The target is a cyclic nucleotide-binding domain-containing protein from Bacteroidota.

Target sequence: MRNALSAIDRYYKLSNQSKNLIIDEMEAFRMKKGEVLIQEHSPSPYLFFIEKGAVKNHYIDEKGNKQVVWFGFEGDICFSLNSYINMSYMHETTELIEDSLFYRVKISHVKALYSDYCDWANWGRCFIENVFVKTVKELDEYKALSAKEKYLSLIGNNLNVKKRVPLKDIASYLGVSPVTISRLRKELENEEPISH

Starting nanobody, numbered sequentially along the chain: EVQLLESGGGEVQPGGSLRLSCAASGFIFRFSTMSWYRQAPGKQREWVSTIIQFDITYYAESVKGRFTISRDNAKNTLYLQMSSLRAEDTAVYYCAKLNKEGVRATEEEDAYWGQGTLVTVKP

This is the structural model for those sequences.
């Protein structure tokens, strides 16, 4: 089963017939490591499904520093919230960590499915509820957790981060130096890995 | 490491009630997405219910109005209150912690699974 189809199935159960309504409008494409999938301040009228590869989201702060805020892997959905809800606010840049394969679909097509089909409307509701909760979770973690706790939460929720993300990007995400992450990894080497 | 231990299964008469519990450890419970699944003999494992952060809940149509998912973040415990039980609810019930965003796991590796607890609704 393709990772894009798995991503769709995680939010609401859809028949194969209903899934074909989005699949028939999807386009496959490839990009290279370091390329930008979604540029801040630019319209991006698509949902992007990661079939293979990895991305990061970041913004540039007022001091010119790159601040990493999210990592995406196979089965994740990348999109511009501004383009999705038609807002004019600042948003993040999505950049490739690896050579990647995507499927894209126009947001306008997905919104038409919400209007025409009850199961797709429920999919959209579940999708956006999950995006909202993830955003609040990230704010709560930033406020409540130490760097060690954030690191353990990050790698415990997704082993791909430990294996596939450069140390500097993990450090940026956690708001610490790369030396601090190296230290945390060495401390944890005296314990069993979280997942085998 | 993630650990999930279900309990509260047993035998019950049709129309009866049971409360399942899942003791969880090895992760930050209040930030997690937790689910119940069930597997009847000879059938595929099926999704029952999910609770995400802020106690937003989702239910399979077959259990809506009869089952209630809840959790106690102070005790790191997930619950499933089952009422109006029917013979078709007989299954092994599994606690799951999802490791991908969404409402349910679609692949075995998309969640951590408990060992299960048996619920038998007598004919």
């Amino acid at each position: 089963m393709r990772n894009a189809l798995s991503a769709i199935d995680r939010y609401y159960k859809l028949s194969n017939q209903s899934k074909n309504l989005i699949i028939d409008e999807m386009e496959a494409f490839r990009m290279k490591k370091g390329e930008v999938l979604i540029q801040e301040h630019s319209p991006s009228p698509y949902l992007f499904f990661i079939e293979k590869g990895a991305v990061k989201n970041h913004y540039i702060d007022e001091k010119g520093n790159k601040q990493v805020v999210w990592f995406g892997f196979e089965g994740d959905i990348c999109f511009s919230l501004n383009s999705y809800i038609n807002m004019s606010y600042m948003h993040e840049t999505t950049e490739l960590i690896e050579d990647s394969l995507f499927y894209r679909v126009k947001i306008s097509h997905v919104k038409a499915l919400y209007s025409d089909y009850c199961d797709w409307a429920n999919w959209g509701r579940c999708f956006i509820e999950n995006v909202f909760v993830k955003t609040v979770k990230e704010l709560d973690e930033y406020k409540a957790l130490s760097a060690k706790e954030k690191y353990l939460s990050l790698i415990g929720n997704n082993l791909n981060v430990k294996k596939r993300v450069p140390l500097k990007d993990i450090a940026s995400y956690l708001g610490v130096s790369p030396v601090t992450i190296s230290r945390l990894r060495k401390e944890l080497e005296n314990e069993e890995p979280i997942s085998h | 490491e993630v650990q999930l231990l279900e309990s509260g299964g047993g035998e019950v008469q049709p129309g009866g009630s049971l409360r399942l519990s899942c003791a969880a450890s090895g992760f930050i419970f209040r930030f997690s997405t937790m689910s119940w699944y069930r597997q009847a003999p000879g059938k595929q494992r099926e999704w029952v219910s999910t609770i995400i952060q802020f106690d937003i809940t989702y239910y399979a149509e077959s259990v809506k109005g009869r089952f209630t998912i809840s959790r106690d973040n102070a005790k790191n415990t997930l619950y499933l209150q089952m009422s109006s039980l029917r013979a078709e609810d007989t299954a092994v019930y599994y606690c799951a912690k999802l490791n991908k965003e969404g409402v349910r796991a679609t692949e075995e590796e998309d969640a951590y699974w408990g060992q299960g607890t048996l619920v038998t609704v007598k004919p």

The structures and binding outcomes described here are computed predictions, and none has been measured.

## Variant 1: R104W

Arg104, in the binder's CDR3, lies against target Arg10 and Lys13 and hydrogen-bonds to the backbone of Asp9 and Arg10. The calculation strongly disfavors tryptophan here. No reliable complex emerges, so the cause is uncertain, though the bulky indole may fit poorly where a flexible chain fits well. The starting design remains the parent.

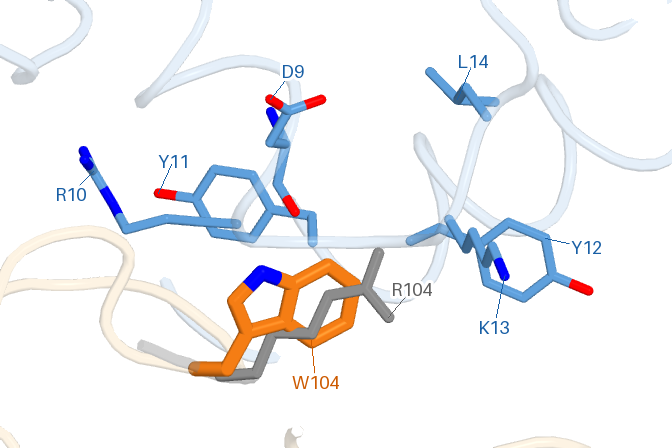
R104W beside target Asp9, Arg10 and Lys13, with the old side chain gray, the new one orange and target residues blue. Here and below, any dashes link polar atoms that lie close in one sampled model; some don't hold up in repeat predictions, and the text doesn't count them.

## Variant 2: Y58H + K97L

In CDR2, Tyr58 rests on target Cys126 and hydrogen-bonds to Glu129, while Lys97 of CDR3 hydrogen-bonds to target Asn157. This pair is disfavored. The binder cannot be placed with confidence. Leucine has no polar side chain and histidine has a shorter reach than tyrosine, so either bond may be lost.

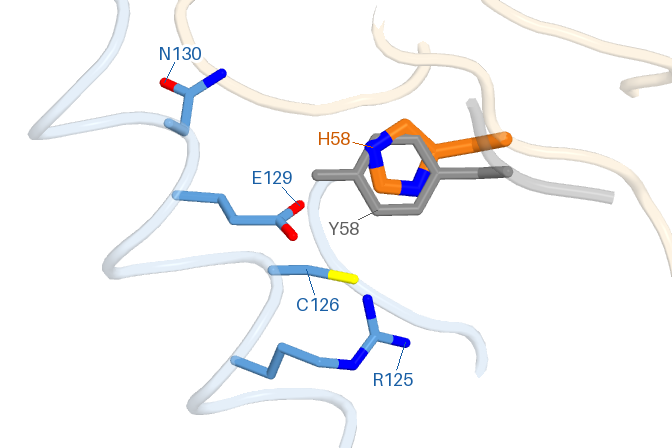
Y58H with target Cys126 and Glu129.

## Variant 3: Q53P

Gln53 of CDR2 touches Val133 and Lys137 on a target helix and hydrogen-bonds to Asp140. Proline is strongly favored by the calculation, and this variant becomes the parent.

Pro53 keeps only the Val133 contact, and binder Phe31 also leaves Asp140. However, binder Arg30 gains a salt bridge to target Glu141, and binder Ile52 reaches target Asn130. Proline restricts the backbone, which may hold the loop in a shape that suits the helix.

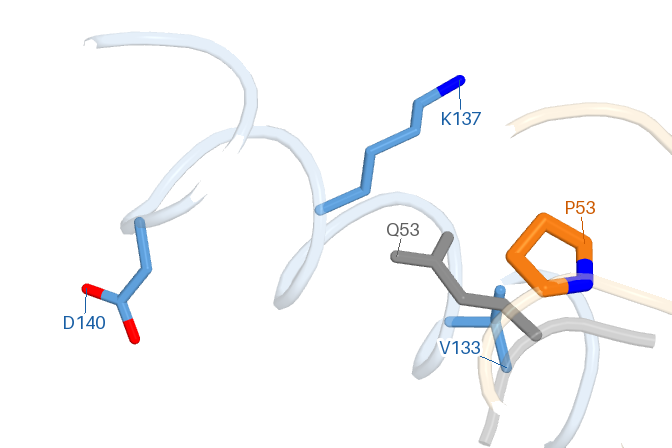
Q53P with target Val133, Lys137 and Asp140.

## Variant 4: G26D + R104S

Gly26 in CDR1 has no lasting contact with the target, whereas binder Arg104 leans on target Arg10 and Lys13. The calculation disfavors the combination. Asp26 likewise finds no partner, and Ser104 retains only the backbone bond to Arg10. CDR1 also loses contacts with target Glu141 and Leu145. Serine may be too short to pack, or replacing glycine may disturb CDR1.

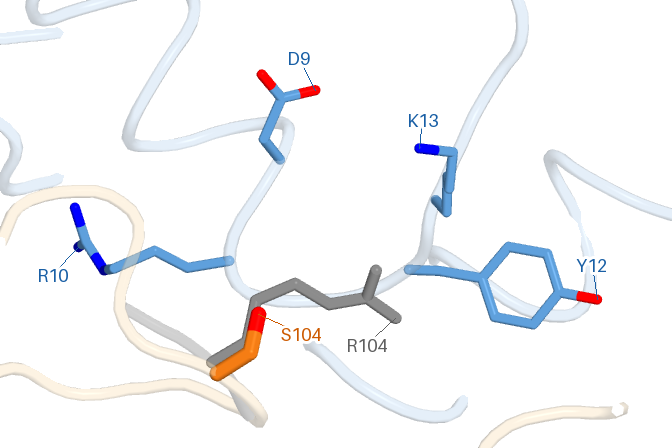
R104S with target Arg10 and Lys13.

## Variant 5: I52L + N99L

Ile52 in CDR2 sits against target Asn130 and Val133, and Asn99 in CDR3 grazes target Asn157 and Asn158. The variant is favored, and both edits are carried forward.

Leu52 keeps the same partners, while Leu99 brushes target Gly156 and Asn157. The backbone of binder Gly102 gains a hydrogen bond to Asn130 and binder Phe31 returns to target Asp140, although binder Arg30 loses its salt bridge. Leucine's different branching may seat CDR2 better, but the two edits cannot be separated.

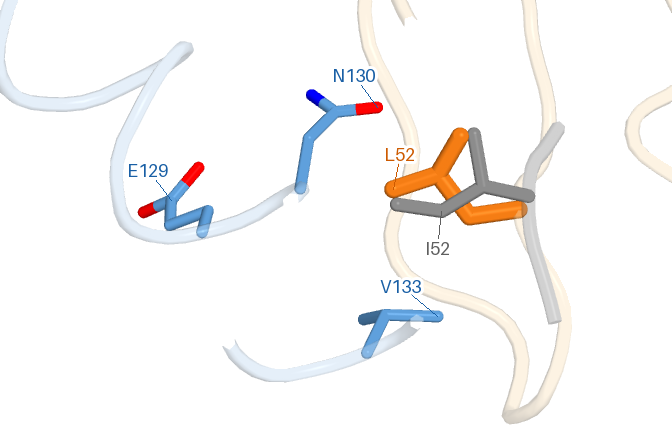
I52L with target Glu129, Asn130 and Val133.

## Variant 6: G102Q + V103T

In CDR3, the backbones of Gly102 and Val103 bond to target Asn130 and Arg10, respectively, and the valine nestles against target Tyr11 and Cys126. These edits are heavily disfavored.

Gln102 adds a hydrogen bond to Arg10 and Thr103 adds one to Asn130, but the threonine leaves Cys126, and binder Lys100 and Glu101 each lose a hydrogen bond. The new polar contacts probably fail to repay the disturbed loop and poorer nonpolar packing.

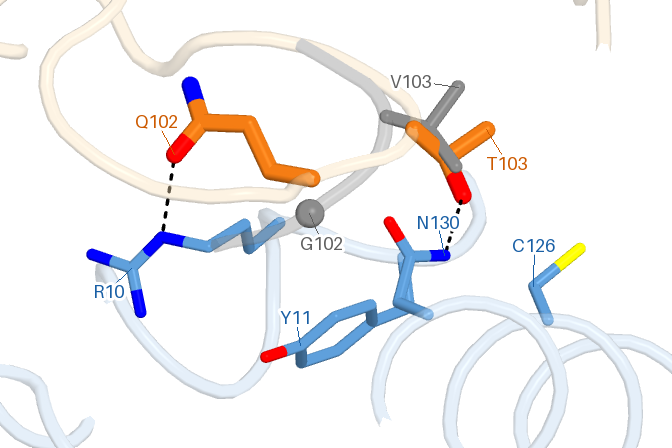
G102Q + V103T with target Arg10, Tyr11, Cys126 and Asn130.

## Variant 7: F54Y + D55G

Phe54 of CDR2 covers target Val133, Val136, Lys137 and Asp140, while its neighbor Asp55 makes no stable contact. The calculation favors this pair, which passes into the parent.

Tyr54 preserves the packing on Val133, Val136 and Lys137 and hydrogen-bonds to Asp140. Gly55 has no partner, but binder Ile56 now meets target Glu129. Tyrosine plausibly suits a nonpolar patch with an acid at its edge, and glycine may help by relaxing the turn.

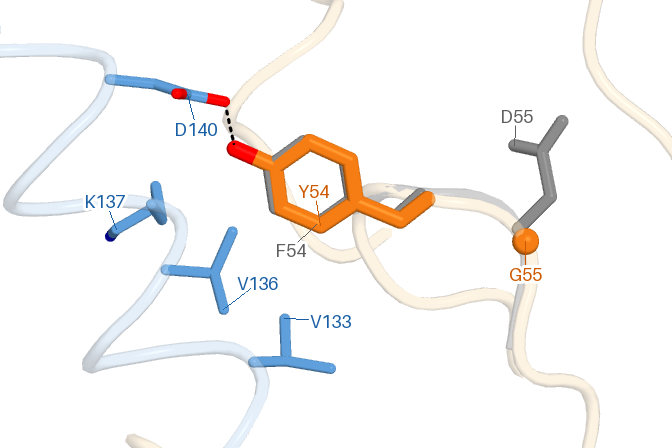
F54Y + D55G with target Val133, Val136, Lys137 and Asp140.

## Variant 8: G102N + V103L

Binder Gly102 bonds through its backbone to target Asn130, and binder Val103 does so to target Arg10 while touching Tyr11 and Cys126. The result is strongly disfavored. Asn102 contacts Arg10 and hydrogen-bonds to Tyr11, Leu103 touches only Tyr11, and both backbone bonds disappear. Larger side chains appear to displace this close-fitting segment, even when position 103 stays hydrophobic.

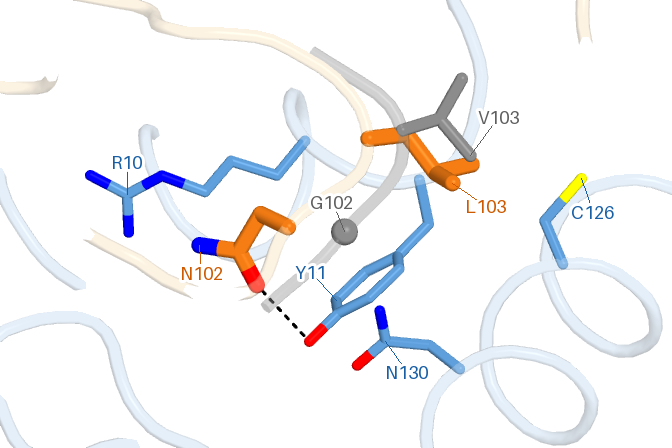
G102N + V103L with target Arg10, Tyr11, Cys126 and Asn130.

## Variant 9: L52Q + Y58M

Within CDR2, Leu52 contacts target Asn130 and Val133, and Tyr58 contacts target Cys126 and Glu129. The calculation disfavors the change by a wide margin. Gln52 hydrogen-bonds to Asn130 but leaves Val133, and Met58 keeps Cys126 without bonding to Glu129. Binder Ile56 and Val103 lose contacts too, suggesting a looser fit along the helix, to which either edit could contribute.

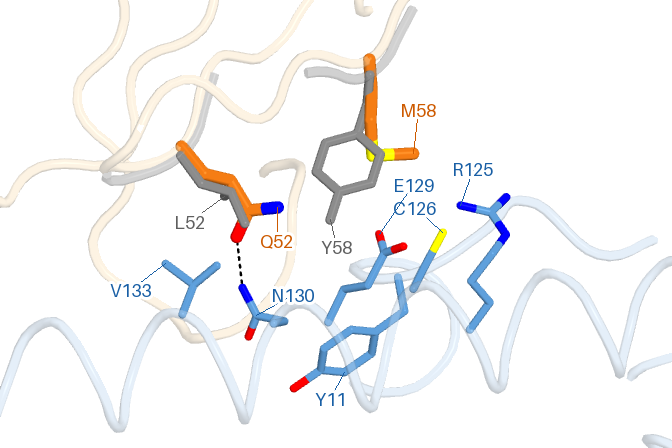
L52Q + Y58M with target Cys126, Glu129, Asn130 and Val133.

## Variant 10: Y54P + R104T

Binder Tyr54 spans the target helix from Val133 to Asp140, and binder Arg104 lies along target Arg10 and Lys13. This variant is sharply disfavored. Pro54 reaches only Val133, and Thr104 holds only the backbone bond to Arg10. Both replacements cover less of the target, a likely cause alongside the missing hydrogen bond to Asp140.

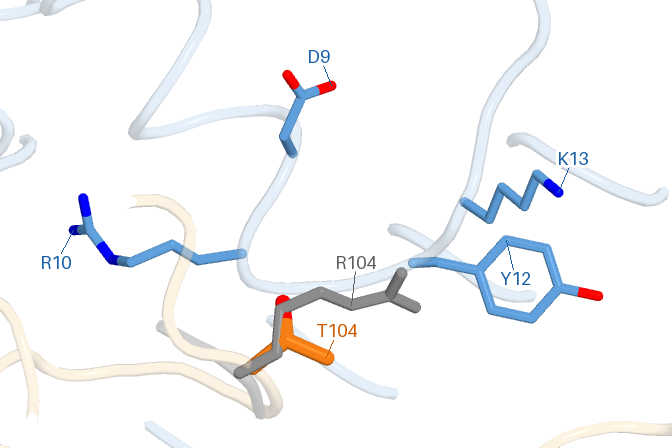
R104T with target Arg10 and Lys13.

## Variant 11: F31A + V103Q

Phe31 of CDR1 sits among target Lys137, Asp140, Glu141 and Leu145, and Val103 of CDR3 meets target Arg10, Tyr11 and Cys126. The calculation strongly disfavors the pair and yields no dependable arrangement of the two proteins. Removing a broad ring or putting a longer, polar residue in valine's place could each be responsible.

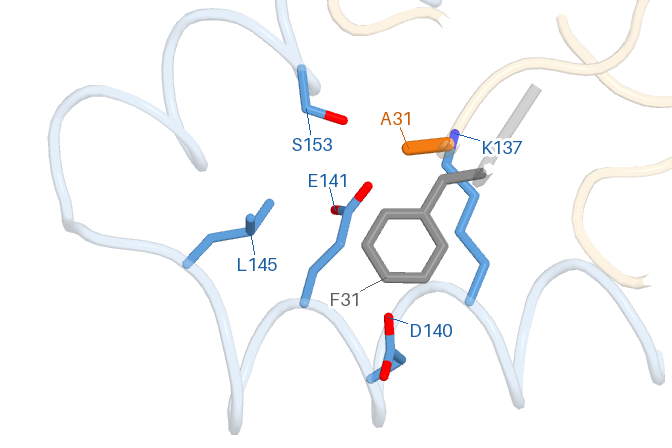
F31A with target Lys137, Asp140, Glu141 and Leu145.

## Variant 12: R104Q + E107D

In CDR3, Arg104 touches target Arg10 and Lys13, and Glu107 forms a salt bridge with target Arg2. The variant is neither favored nor disfavored, so the parent stands. Gln104 gives up Lys13 but keeps both the packing and the backbone bond with Arg10, and Asp107 preserves the salt bridge. A positive charge at 104 thus seems dispensable.

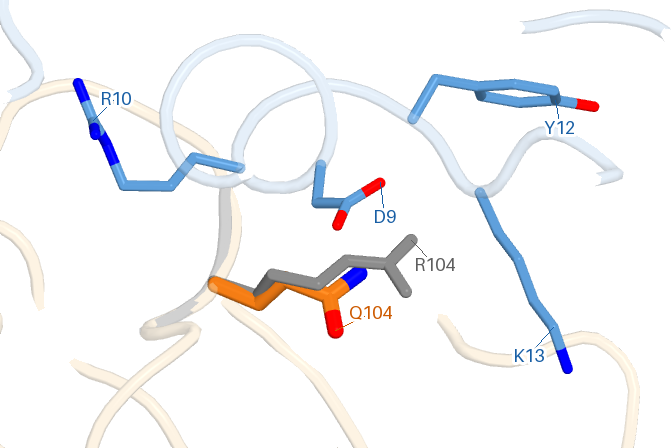
R104Q with target Arg10 and Lys13.

## Variant 13: Y54I + E101Q

Binder Tyr54 lies over target Val133, Val136 and Lys137 and bonds to Asp140, while Glu101 of CDR3 pairs with target Lys134. The edits are disfavored by the calculation. Ile54 touches only target Phe132 and Val133, and Gln101 turns toward target Tyr11 and Asn130. The cost may lie in losing the tyrosine's contacts, the Lys134 contact, or both.

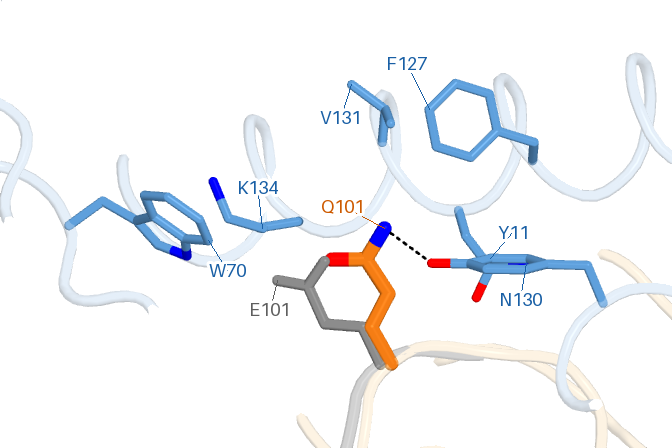
E101Q with target Tyr11, Asn130 and Lys134.

## Variant 14: V103W

Binder Val103 fits against target Tyr11 and Cys126, its backbone bonded to Arg10. On its own, this edit is strongly disfavored.

Trp103 makes contacts along target Arg10, Tyr11 and Tyr12 but abandons Cys126. Binder Arg104 loses its backbone bond to Arg10, and binder Thr106 loses its packing there. The site seems to need a compact side chain, with the indole gaining contacts at its neighbors' expense.

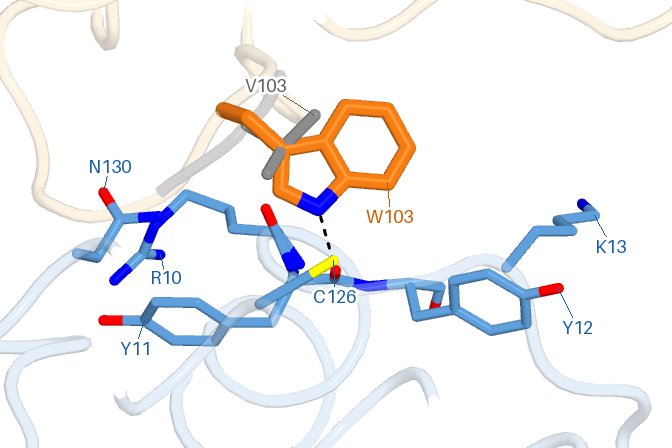
V103W with target Arg10, Tyr11, Tyr12 and Cys126.

## Variant 15: E107Y

Binder Glu107 pairs with the charge of target Arg2. The calculation shows no real preference, and the edit is not kept. Tyr107 lies against target Arg2 and Ser6 and bonds to the Arg2 backbone, while binder Glu109 takes over the salt bridge. Losses elsewhere, including the bridge from binder Glu101 to target Lys134, may cancel these gains.

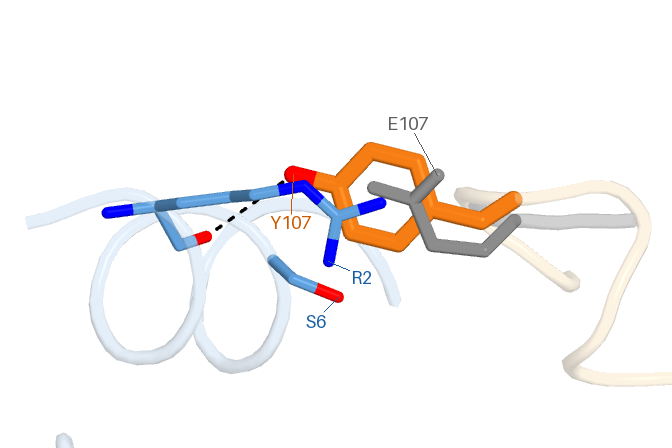
E107Y with target Arg2 and Ser6.

## Variant 16: Y54F + E101F

Besides their packing, binder Tyr54 hydrogen-bonds to target Asp140, and binder Glu101 forms a salt bridge with target Lys134. Two phenylalanines are heavily disfavored. Phe54 retains the packing and Phe101 rests on target Lys134 and Lys137, but both polar interactions vanish. Covering charged residues without offering a polar partner or much broader packing may be costly, though neither edit can be singled out.

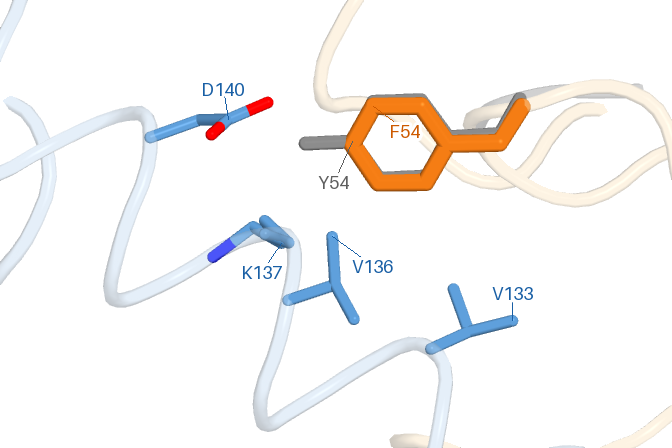
Y54F with target Val133, Val136, Lys137 and Asp140.

## Variant 17: K100I + E107D

Lys100 of CDR3 bonds to the backbone of target Glu74 and lies against the like-charged Arg10, while binder Glu107 pairs with target Arg2. The calculation rates the variant about level with the parent, which is retained.

Ile100 still touches Arg10, Asp107 keeps its bridge, and binder Asp110 gains one to Arg10. Relief of charge repulsion may be offset by the lost Glu74 bond and lost backbone bonds from binder Glu101 and Gly102.

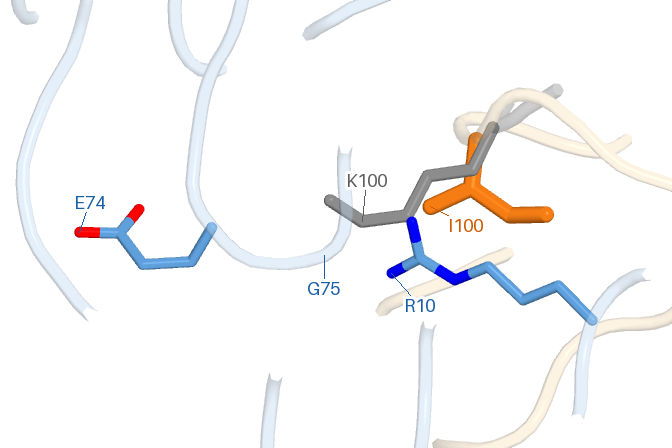
K100I with target Arg10, Glu74 and Gly75.

## Variant 18: E101W + R104Y

Binder Glu101 bridges to target Lys134, and binder Arg104 rests on target Arg10 and Lys13. This pair is neither favored nor disfavored, leaving the parent unchanged.

Trp101 spreads over target Asn130, Val133, Lys134 and Lys137, and Tyr104 over target Arg10, Tyr11 and Tyr12. Both keep their backbone bonds to Arg10. Broader packing may compensate for the lost salt bridge, and an aromatic ring is evidently not excluded at either position.

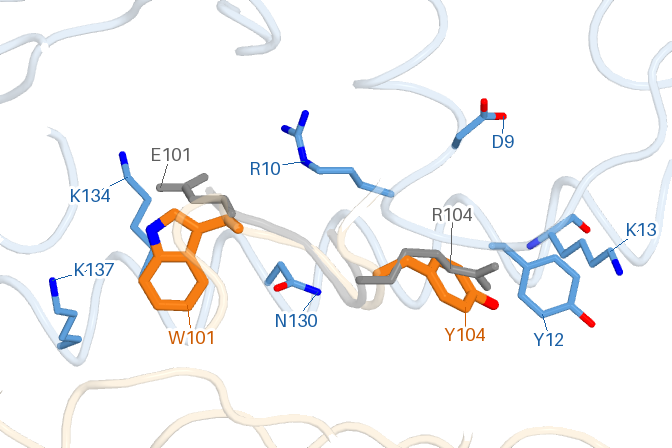
E101W + R104Y with target Arg10, Tyr12, Asn130, Lys134 and Lys137.

## What the target asks of a binder

The best design is variant 7, which carries I52L + Q53P + F54Y + D55G + N99L. The calculation strongly favors it over the start and models its interface with confidence.

Final sequence: EVQLLESGGGEVQPGGSLRLSCAASGFIFRFSTMSWYRQAPGKQREWVSTILPYGITYYAESVKGRFTISRDNAKNTLYLQMSSLRAEDTAVYYCAKLLKEGVRATEEEDAYWGQGTLVTVKP

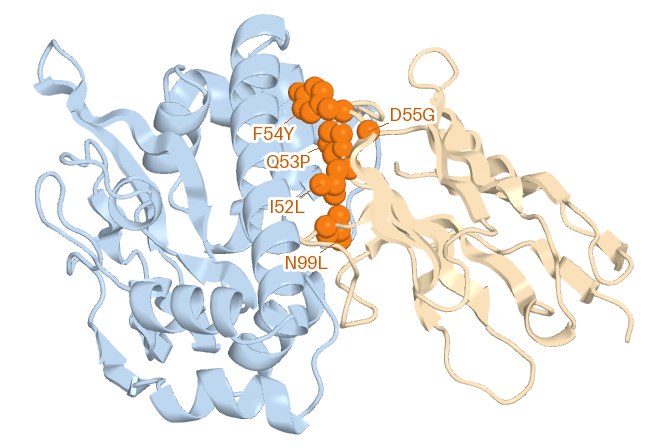
The final complex, with the target pale blue, the binder pale orange and side chains that differ from the start as orange spheres.

Along the target helix from Cys126 to Glu141, the predictions favor nonpolar packing edged with hydrogen bonds. In the binder's CDR2, this means proline at 53, the only gain traced to a single edit, with leucine at 52 and tyrosines at 54 and 58 that reach target Asp140 and Glu129. Binder Phe31 extends the packing to target Leu145, and binder Lys97 bonds to target Asn157, although support for both comes from paired edits.

Around target Arg10 and Tyr11, the predictions favor a closely fitted CDR3 backbone, with glycine at 102 and a compact, nonpolar valine at 103. Binder position 104 accepts arginine or, in the pairs tried, glutamine or tyrosine, all of which lie against Arg10. Position 101 does best with glutamate or broadly packing tryptophan near target Lys134, while 100 and 107 tolerate the changes tried without benefit.

The predictions argue against tryptophan at 103 or 104. Less directly, they argue against enlarging 102, shortening 104 to serine or threonine, making 52 polar, or replacing the aromatic residues at 31, 54 and 58. They generally prefer a well-seated loop to extra contacts that displace it.